# A minibinder against a PaaI family thioesterase

The target is a PaaI family thioesterase from Pseudomonadota, possibly one domain of the protein.

Target sequence: MTLLDVTMAVAARSLQRDMGCVTIEMKTSFMQPARGPLVAKGVVLHRTRSMAYTEARVFDASGRLCSHATGTLKYM

Starting binder: SREEIKEAVADLMVEEAREGGLSVEEVMISAMLFLLAVAAAEGEPEEMEVEVSEEGDSEEQIRSALRKMLEQLSDETLERALRILSQ

Predicted starting complex, target first:
Amino acid sequence: MTLLDVTMAVAARSLQRDMGCVTIEMKTSFMQPARGPLVAKGVVLHRTRSMAYTEARVFDASGRLCSHATGTLKYM
Amino acid sequence: SREEIKEAVADLMVEEAREGGLSVEEVMISAMLFLLAVAAAEGEPEEMEVEVSEEGDSEEQIRSALRKMLEQLSDETLERALRILSQ
Repeated sequence: MTLLDVTMAVAARSLQRDMGCVTIEMKTSFMQPARGPLVAKGVVLHRTRSMAYTEARVFDASGRLCSHATGTLKYM
Repeated sequence: SREEIKEAVADLMVEEAREGGLSVEEVMISAMLFLLAVAAAEGEPEEMEVEVSEEGDSEEQIRSALRKMLEQLSDETLERALRILSQ
């Protein structure tokens, strides 16, 4: 949980350098252990000129949702 | 070249994953959010799907996932992602 928050902070700093000041929020939920083949599906829920709202989900081979995340990326 | 850019982006993302101690699942989620955001800035299609088998160790699985994600992106998006990650 907290490890993933740190990872997103590192990614935010990389985006901030190229795209100006960037604020990233990320919320992740881990619901089940992720084992076996995994499928990740992502989508941009909404974007503006300066922001993107994104969503990602990871499923196991049984089709069960293992984790879900949303992200807000501001670029300038 | 496109292939060189894809490998460079993958290498940088693996390095960040190692530094953060990320699992395969954590990399898939964070990379997907990042790459989709960059693609959105370029006006590309706003969806992505990737499947990763359990073959190999975690780093091999991570590289496989990243290559599959990067293959779906335009040259312009790949160049921007590389520029961002190289700073």

The site is the face and edge of a target β-sheet. The binder's second helix lies across the face, its strand pairs with the edge from target Leu38 to Val44, and its fourth helix sits near target Leu15.

All structures and binding effects here come from computation and, however plausible, have not been measured. Each variant modifies the incumbent, the best design so far. Edited residues belong to the binder, and the residues they contact belong to the target.

1. Glutamate 25 to aspartate is paired with isoleucine 84 to leucine. Glu25, in the second helix, touches Phe30, Ala34 and Val58 and hydrogen-bonds to Ser67; Ile84, in the fourth, meets Leu15, Asp18 and Met19. Predicted binding is essentially unchanged, and the incumbent stays. Asp25 retains Ala34 and the hydrogen bond, while Leu84 only grazes the target, suggesting that the lost packing contributes little.

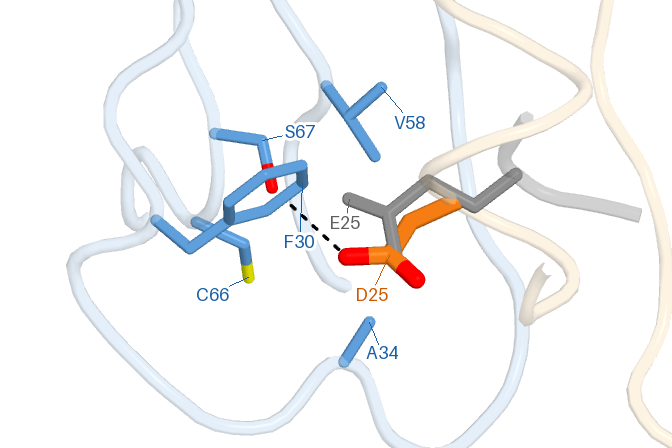
Glutamate 25 to aspartate near target Phe30 and Ser67, with the old side chain gray, the new orange and target residues blue. Throughout, dashed lines are the polar contacts of just the one model drawn; the text counts only contacts that most of the models share.

2. Glutamate 25 to valine revisits that position, alongside alanine 37 to isoleucine, farther along the helix against Leu73. The pair is predicted to be neutral and is not kept. Val25 touches Phe30 and Val58 without the hydrogen bond, and Ile37 adds Leu15, so loss and gain may cancel.

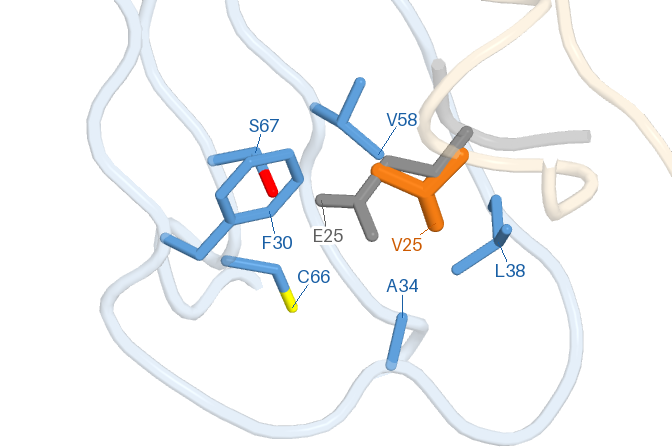
Glutamate 25 to valine beside target Phe30, Val58 and Ser67.

3. The edits are leucine 33 to methionine, alanine 37 to asparagine and proline 45 to asparagine. Leu33 lies on Met26 and Thr54 through Ala56, Ala37 touches Leu73, and loop residue Pro45 has no lasting contact. Predicted binding is improved, making this the incumbent. Met33 leaves Met26 but reaches Ala69 and Thr70, Asn37 hydrogen-bonds to Thr54, and Asn45 brushes Val44 and Arg47. Methionine's flexible reach and the new polar pairing may both help.

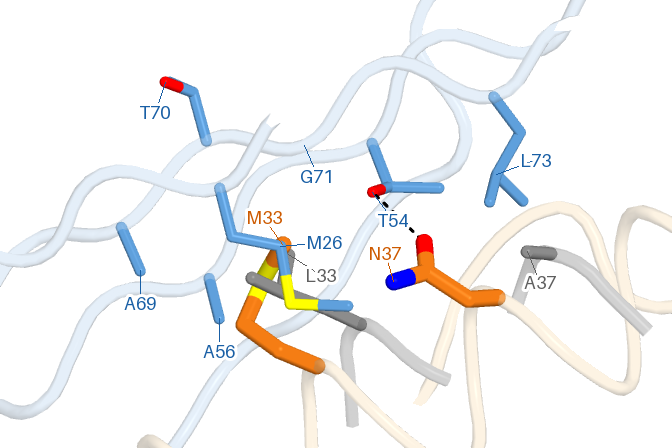
Leucine 33 to methionine and alanine 37 to asparagine, with target Thr54, Ala69 and Leu73.

4. This variant combines glutamate 25 to histidine, leucine 36 to valine and valine 52 to alanine. Glu25 contacts Phe30, Ala34 and Ser67; helical Leu36 covers Gly42, Val43 and Thr54; Val52 pairs its backbone with Leu38. The combination is computed to be favorable and is carried forward. His25 keeps the Ser67 hydrogen bond and adds Leu38, Val58 and Cys66, Val36 adds Val44, and Ala52 preserves the pairing. A ring that both packs and hydrogen-bonds plausibly suits this largely nonpolar patch, though its contribution is not isolated.

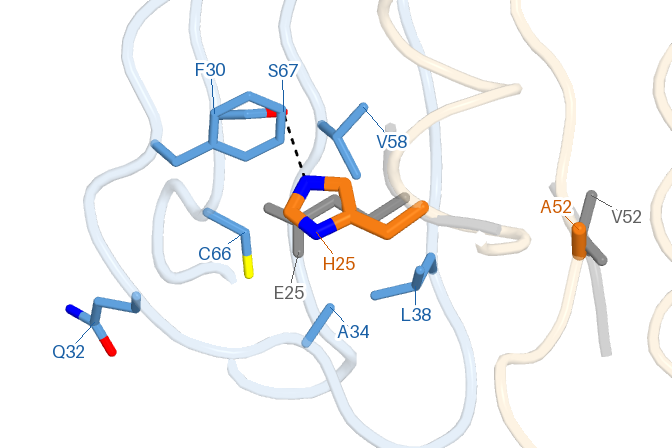
Glutamate 25 to histidine and valine 52 to alanine, with target Phe30, Leu38 and Ser67.

5. Methionine 28 to lysine accompanies valine 36 to leucine. Helical Met28 rests on target Leu38 through Ala40, and Val36 on Gly42 through Val44 and Thr54. The predicted effect is strongly negative. The binder shifts, Lys28 finds no stable partner, and Leu36 moves to target Ala40 through Gly42. Since earlier incumbents accommodate Leu36, the likelier cause is a charge replacing nonpolar packing.

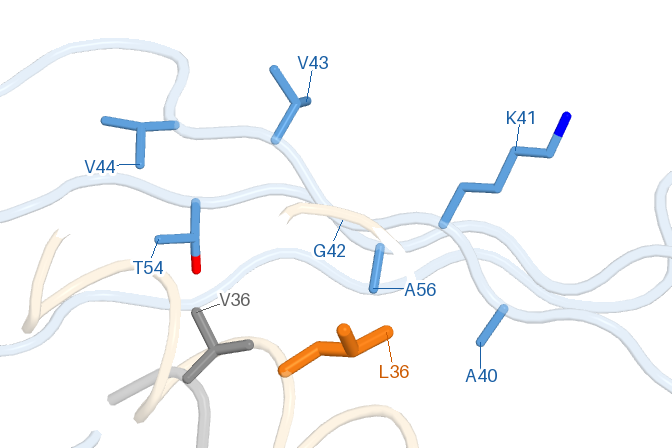
Valine 36 to leucine beside target Ala40 through Val44.

6. Methionine 33 to glutamate comes with serine 53 to tyrosine. Met33 spans Met8, Thr54 through Ala56, Ala69 and Thr70, whereas strand residue Ser53 has no regular partner. Predicted binding is greatly reduced. No reliable binding arrangement emerges, so the cost of burying a carboxylate is only a possible explanation.

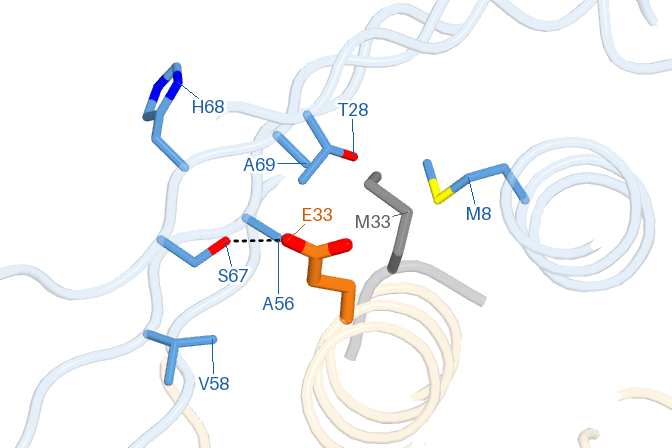
Methionine 33 to glutamate, with target Met8, Ala56 and Ala69.

7. The strand receives glutamate 46 to valine and methionine 48 to leucine, at residues whose backbones pair with Val44 and Gly42, respectively. The variant is a better predicted binder and becomes the incumbent. Both pairings persist, and no new contact explains the gain. Valine's preference for β-structure may steady the strand.

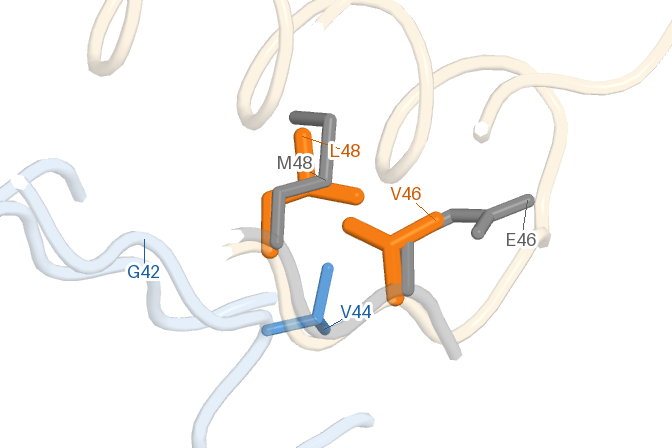
Glutamate 46 to valine and methionine 48 to leucine, opposite target Gly42 and Val44.

8. Isoleucine 29 to threonine joins glutamate 51 to arginine and alanine 52 to valine. Helical Ile29 covers Phe30, Ala56 through Val58 and Ser67 through Ala69; Glu51 skims Leu38 and Val39; Ala52 pairs with Leu38. The set is predicted to be neutral and is not adopted. Thr29 packs less widely but hydrogen-bonds to Ser67, and Val52 adds packing against Leu38, perhaps in compensation. Arg51 remains peripheral.

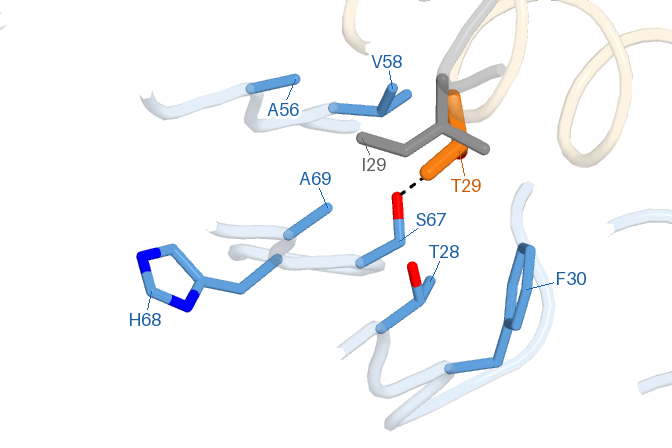
Isoleucine 29 to threonine among target Phe30, Val58 and Ser67.

9. Leucine 22 to aspartate alters a loop residue with no settled contact, and isoleucine 84 to phenylalanine one that now only brushes Ser14, Leu15 and Met19. Predicted binding is about the same, so the incumbent stands. Asp22 hydrogen-bonds to the Leu3 backbone and Phe84 contacts Val10 and Arg13, but these outlying additions apparently matter little.

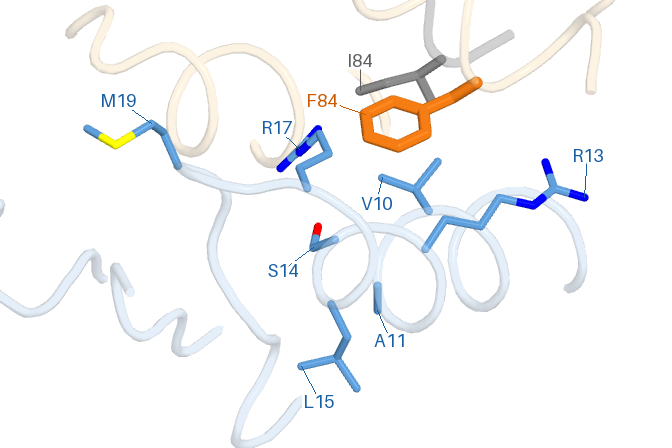
Isoleucine 84 to phenylalanine near target Val10 and Arg13.

10. Asparagine 37 to serine is combined with alanine 40 to lysine. Asn37 hydrogen-bonds to Thr54 and touches Leu73; binder Ala40 touches Val44 and bonds through its backbone to Tyr75. The result is computed to be highly unfavorable. Ser37 loses the hydrogen bond, Lys40 presses against Val44, Ala52 and Arg47, and strand pairing at Val44 is lost. Crowding and repulsion from Arg47 probably contribute.

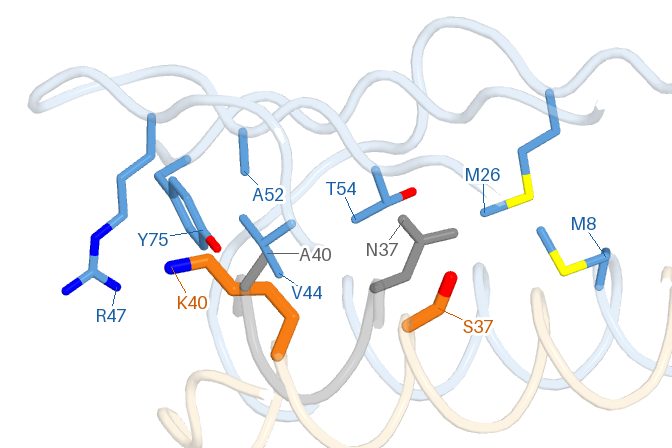
Alanine 40 to lysine and asparagine 37 to serine, with target Val44, Arg47 and Thr54.

11. Glutamate 16 to arginine, leucine 22 to methionine and glutamine 61 to arginine affect the first helix, a loop and the third helix, at residues without persistent contacts. The predicted effect is negligible, and none is retained. Arg16 grazes the target, Met22 meets Leu3, and Arg61 hydrogen-bonds to the Gly36 backbone. Packing lost elsewhere may offset these gains.

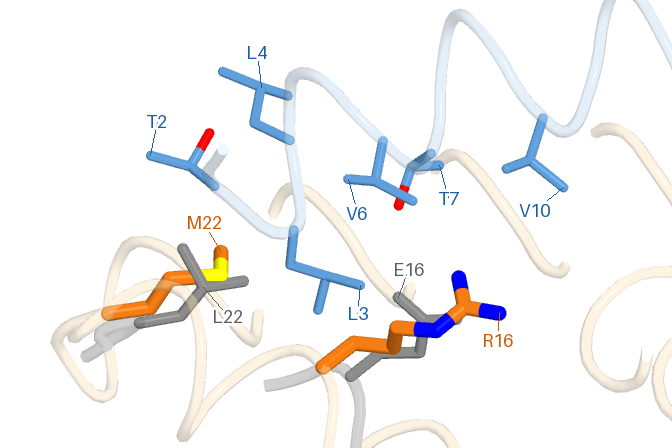
Leucine 22 to methionine and glutamate 16 to arginine, near target Leu3, Val6 and Val10.

12. The edits are alanine 40 to leucine, valine 50 to arginine and glutamate 54 to lysine. Binder Ala40 adjoins Val44 and Tyr75, Val50 pairs with target Ala40, and loop residue Glu54 contacts Ala34 through Gly36 and Leu38. This is a far poorer predicted binder. It cannot be placed with confidence, leaving the cause open; bulk at position 40 or added positive charge could be responsible.

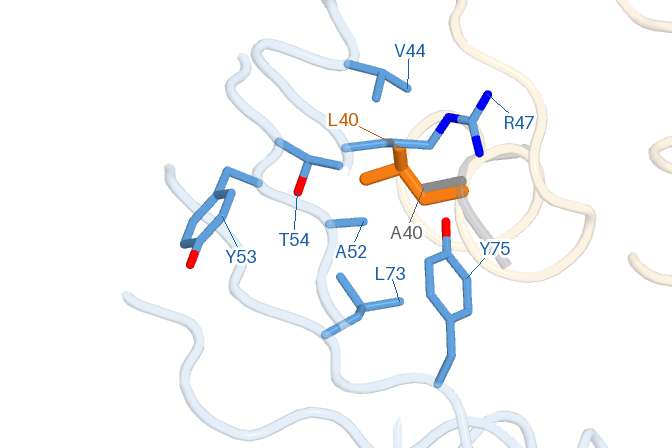
Alanine 40 to leucine, laid onto the incumbent's pose beside target Val44, Arg47 and Tyr75.

13. Histidine 25 to glutamate, serine 30 to alanine and valine 46 to glutamate come together. His25 occupies the patch around Phe30, Ser30 touches Leu4, and Val46 pairs with Val44. The edits are predicted to be deleterious. Glu25 keeps the Ser67 bond but loses Leu38, Val58 and Cys66, Ala30 scarcely reaches Leu4, and Glu46 stays paired. The two reversions support a role for His25, Val46 or both.

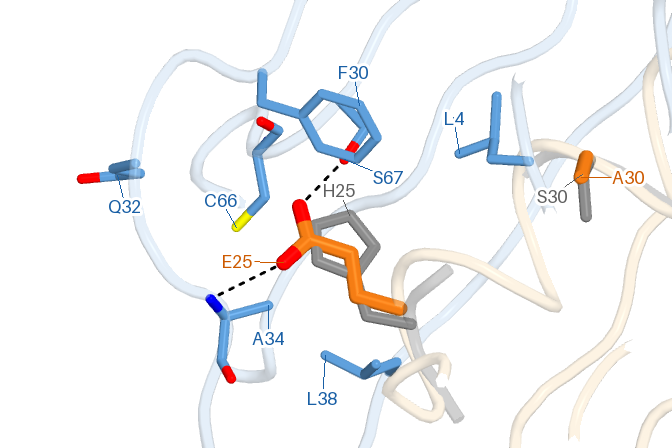
Histidine 25 to glutamate and serine 30 to alanine, with target Leu4, Phe30 and Ser67.

14. Isoleucine 29 to threonine and alanine 52 to valine return, now with valine 50 to alanine. Ile29 lies across the sheet face, while Val50 and Ala52 pair with target Ala40 and Leu38. Predicted binding is effectively unchanged, as is the incumbent. Thr29 again bonds to Ser67, Val52 rests against Leu38, and Ala50 stays paired, suggesting that position 50 acts mainly through its backbone.

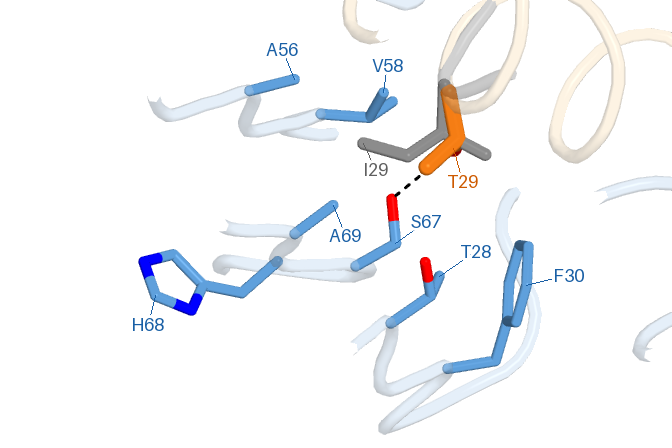
Isoleucine 29 to threonine, with target Phe30, Ser67 and Ala69.

15. This variant carries histidine 25 to lysine, methionine 33 to isoleucine and asparagine 45 to tyrosine. His25 sits by Phe30 and Ser67, Met33 bridges Thr54 and Ala69, and Asn45 now hydrogen-bonds to Arg47. Predicted binding is sharply reduced. Lys25 retains only Leu38 and bonds to the Gln32 backbone, while Tyr45 trades its hydrogen bond for packing. Ile33 preserves methionine's contacts, so the other edits seem likelier causes.

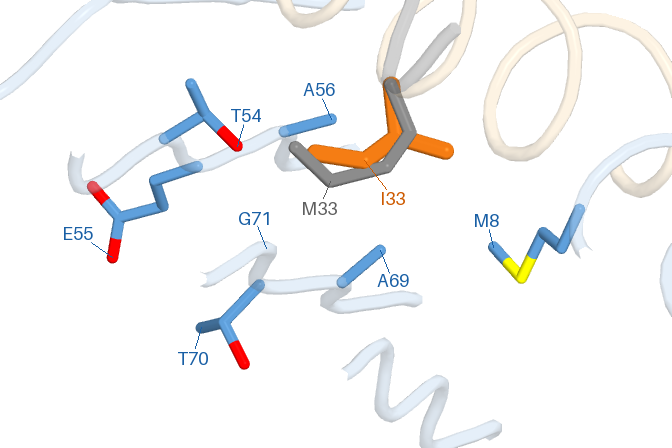
Methionine 33 to isoleucine over target Thr54, Ala56 and Ala69.

16. Glutamate 26 to glutamine, leucine 48 to phenylalanine and isoleucine 84 to valine change residues that respectively touch Phe30, pair with Gly42 and skim Leu15. The predicted effect is neutral, and the incumbent remains. Gln26 and Phe48 keep the same contacts, and Val84 meets Val10 and Ser14. These positions appear to tolerate such substitutions.

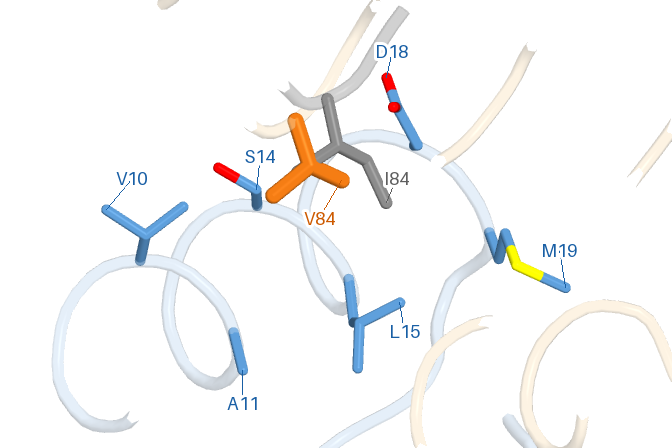
Isoleucine 84 to valine beside target Val10 and Ser14.

17. Alanine 40 to valine accompanies alanine 41 to glutamate and leucine 48 to histidine. Binder Ala40 contacts Val44 and Tyr75, Ala41 touches Leu15, and Leu48 pairs with Gly42. The variant is computed to be unfavorable. Val40 adds contacts, including target Ala52 and Thr54, but binder Val36 loses Val44. Glu41 approaches Asp18, and His48 stays paired. Crowding and like-charge repulsion are both plausible causes.

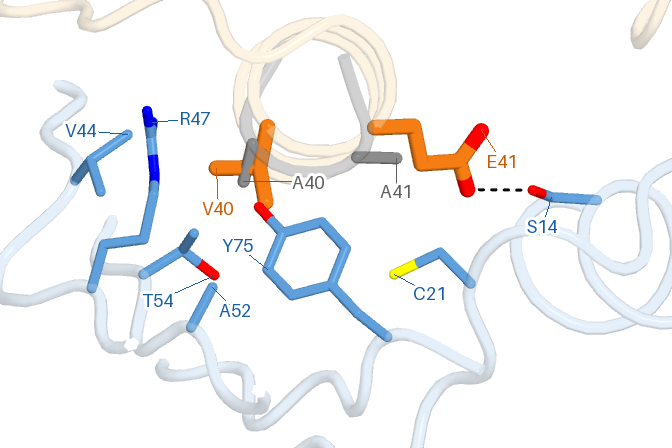
Alanine 40 to valine and alanine 41 to glutamate, with target Cys21, Val44 and Tyr75.

The best design is variant 7, a far better predicted binder than the start, with a confidently modelled interface. It accumulates His25, Met33, Val36, Asn37, Asn45, Val46, Leu48 and Ala52.

Final binder: SREEIKEAVADLMVEEAREGGLSVHEVMISAMMFLVNVAAAEGENVELEVEASEEGDSEEQIRSALRKMLEQLSDETLERALRILSQ

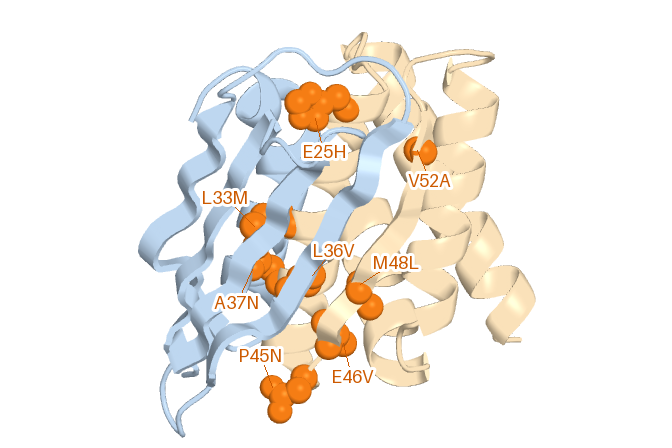
The final complex, with the target pale blue, the binder pale orange and side chains that differ from the start as orange spheres.

The predictions favor a mostly nonpolar helix face against the sheet, built from binder Met28, Ile29, Met32, Met33 and Val36. Polar groups are favored where they have partners: His25 with target Ser67, Asn37 with target Thr54, and Asn45 with target Arg47. Binder positions 46, 48, 50 and 52 hold the sheet edge through backbone hydrogen bonds, and nonpolar side chains suit them. Extra contacts from positions 16, 22, 61 and 84 bring no evident predicted gain.

Because the edits come in groups, single-residue preferences remain inferences. With that caution, the predictions favor keeping binder position 40 small and avoiding lysine at 25, charge at 28 or 33, and like charges beside target Arg47 or Asp18.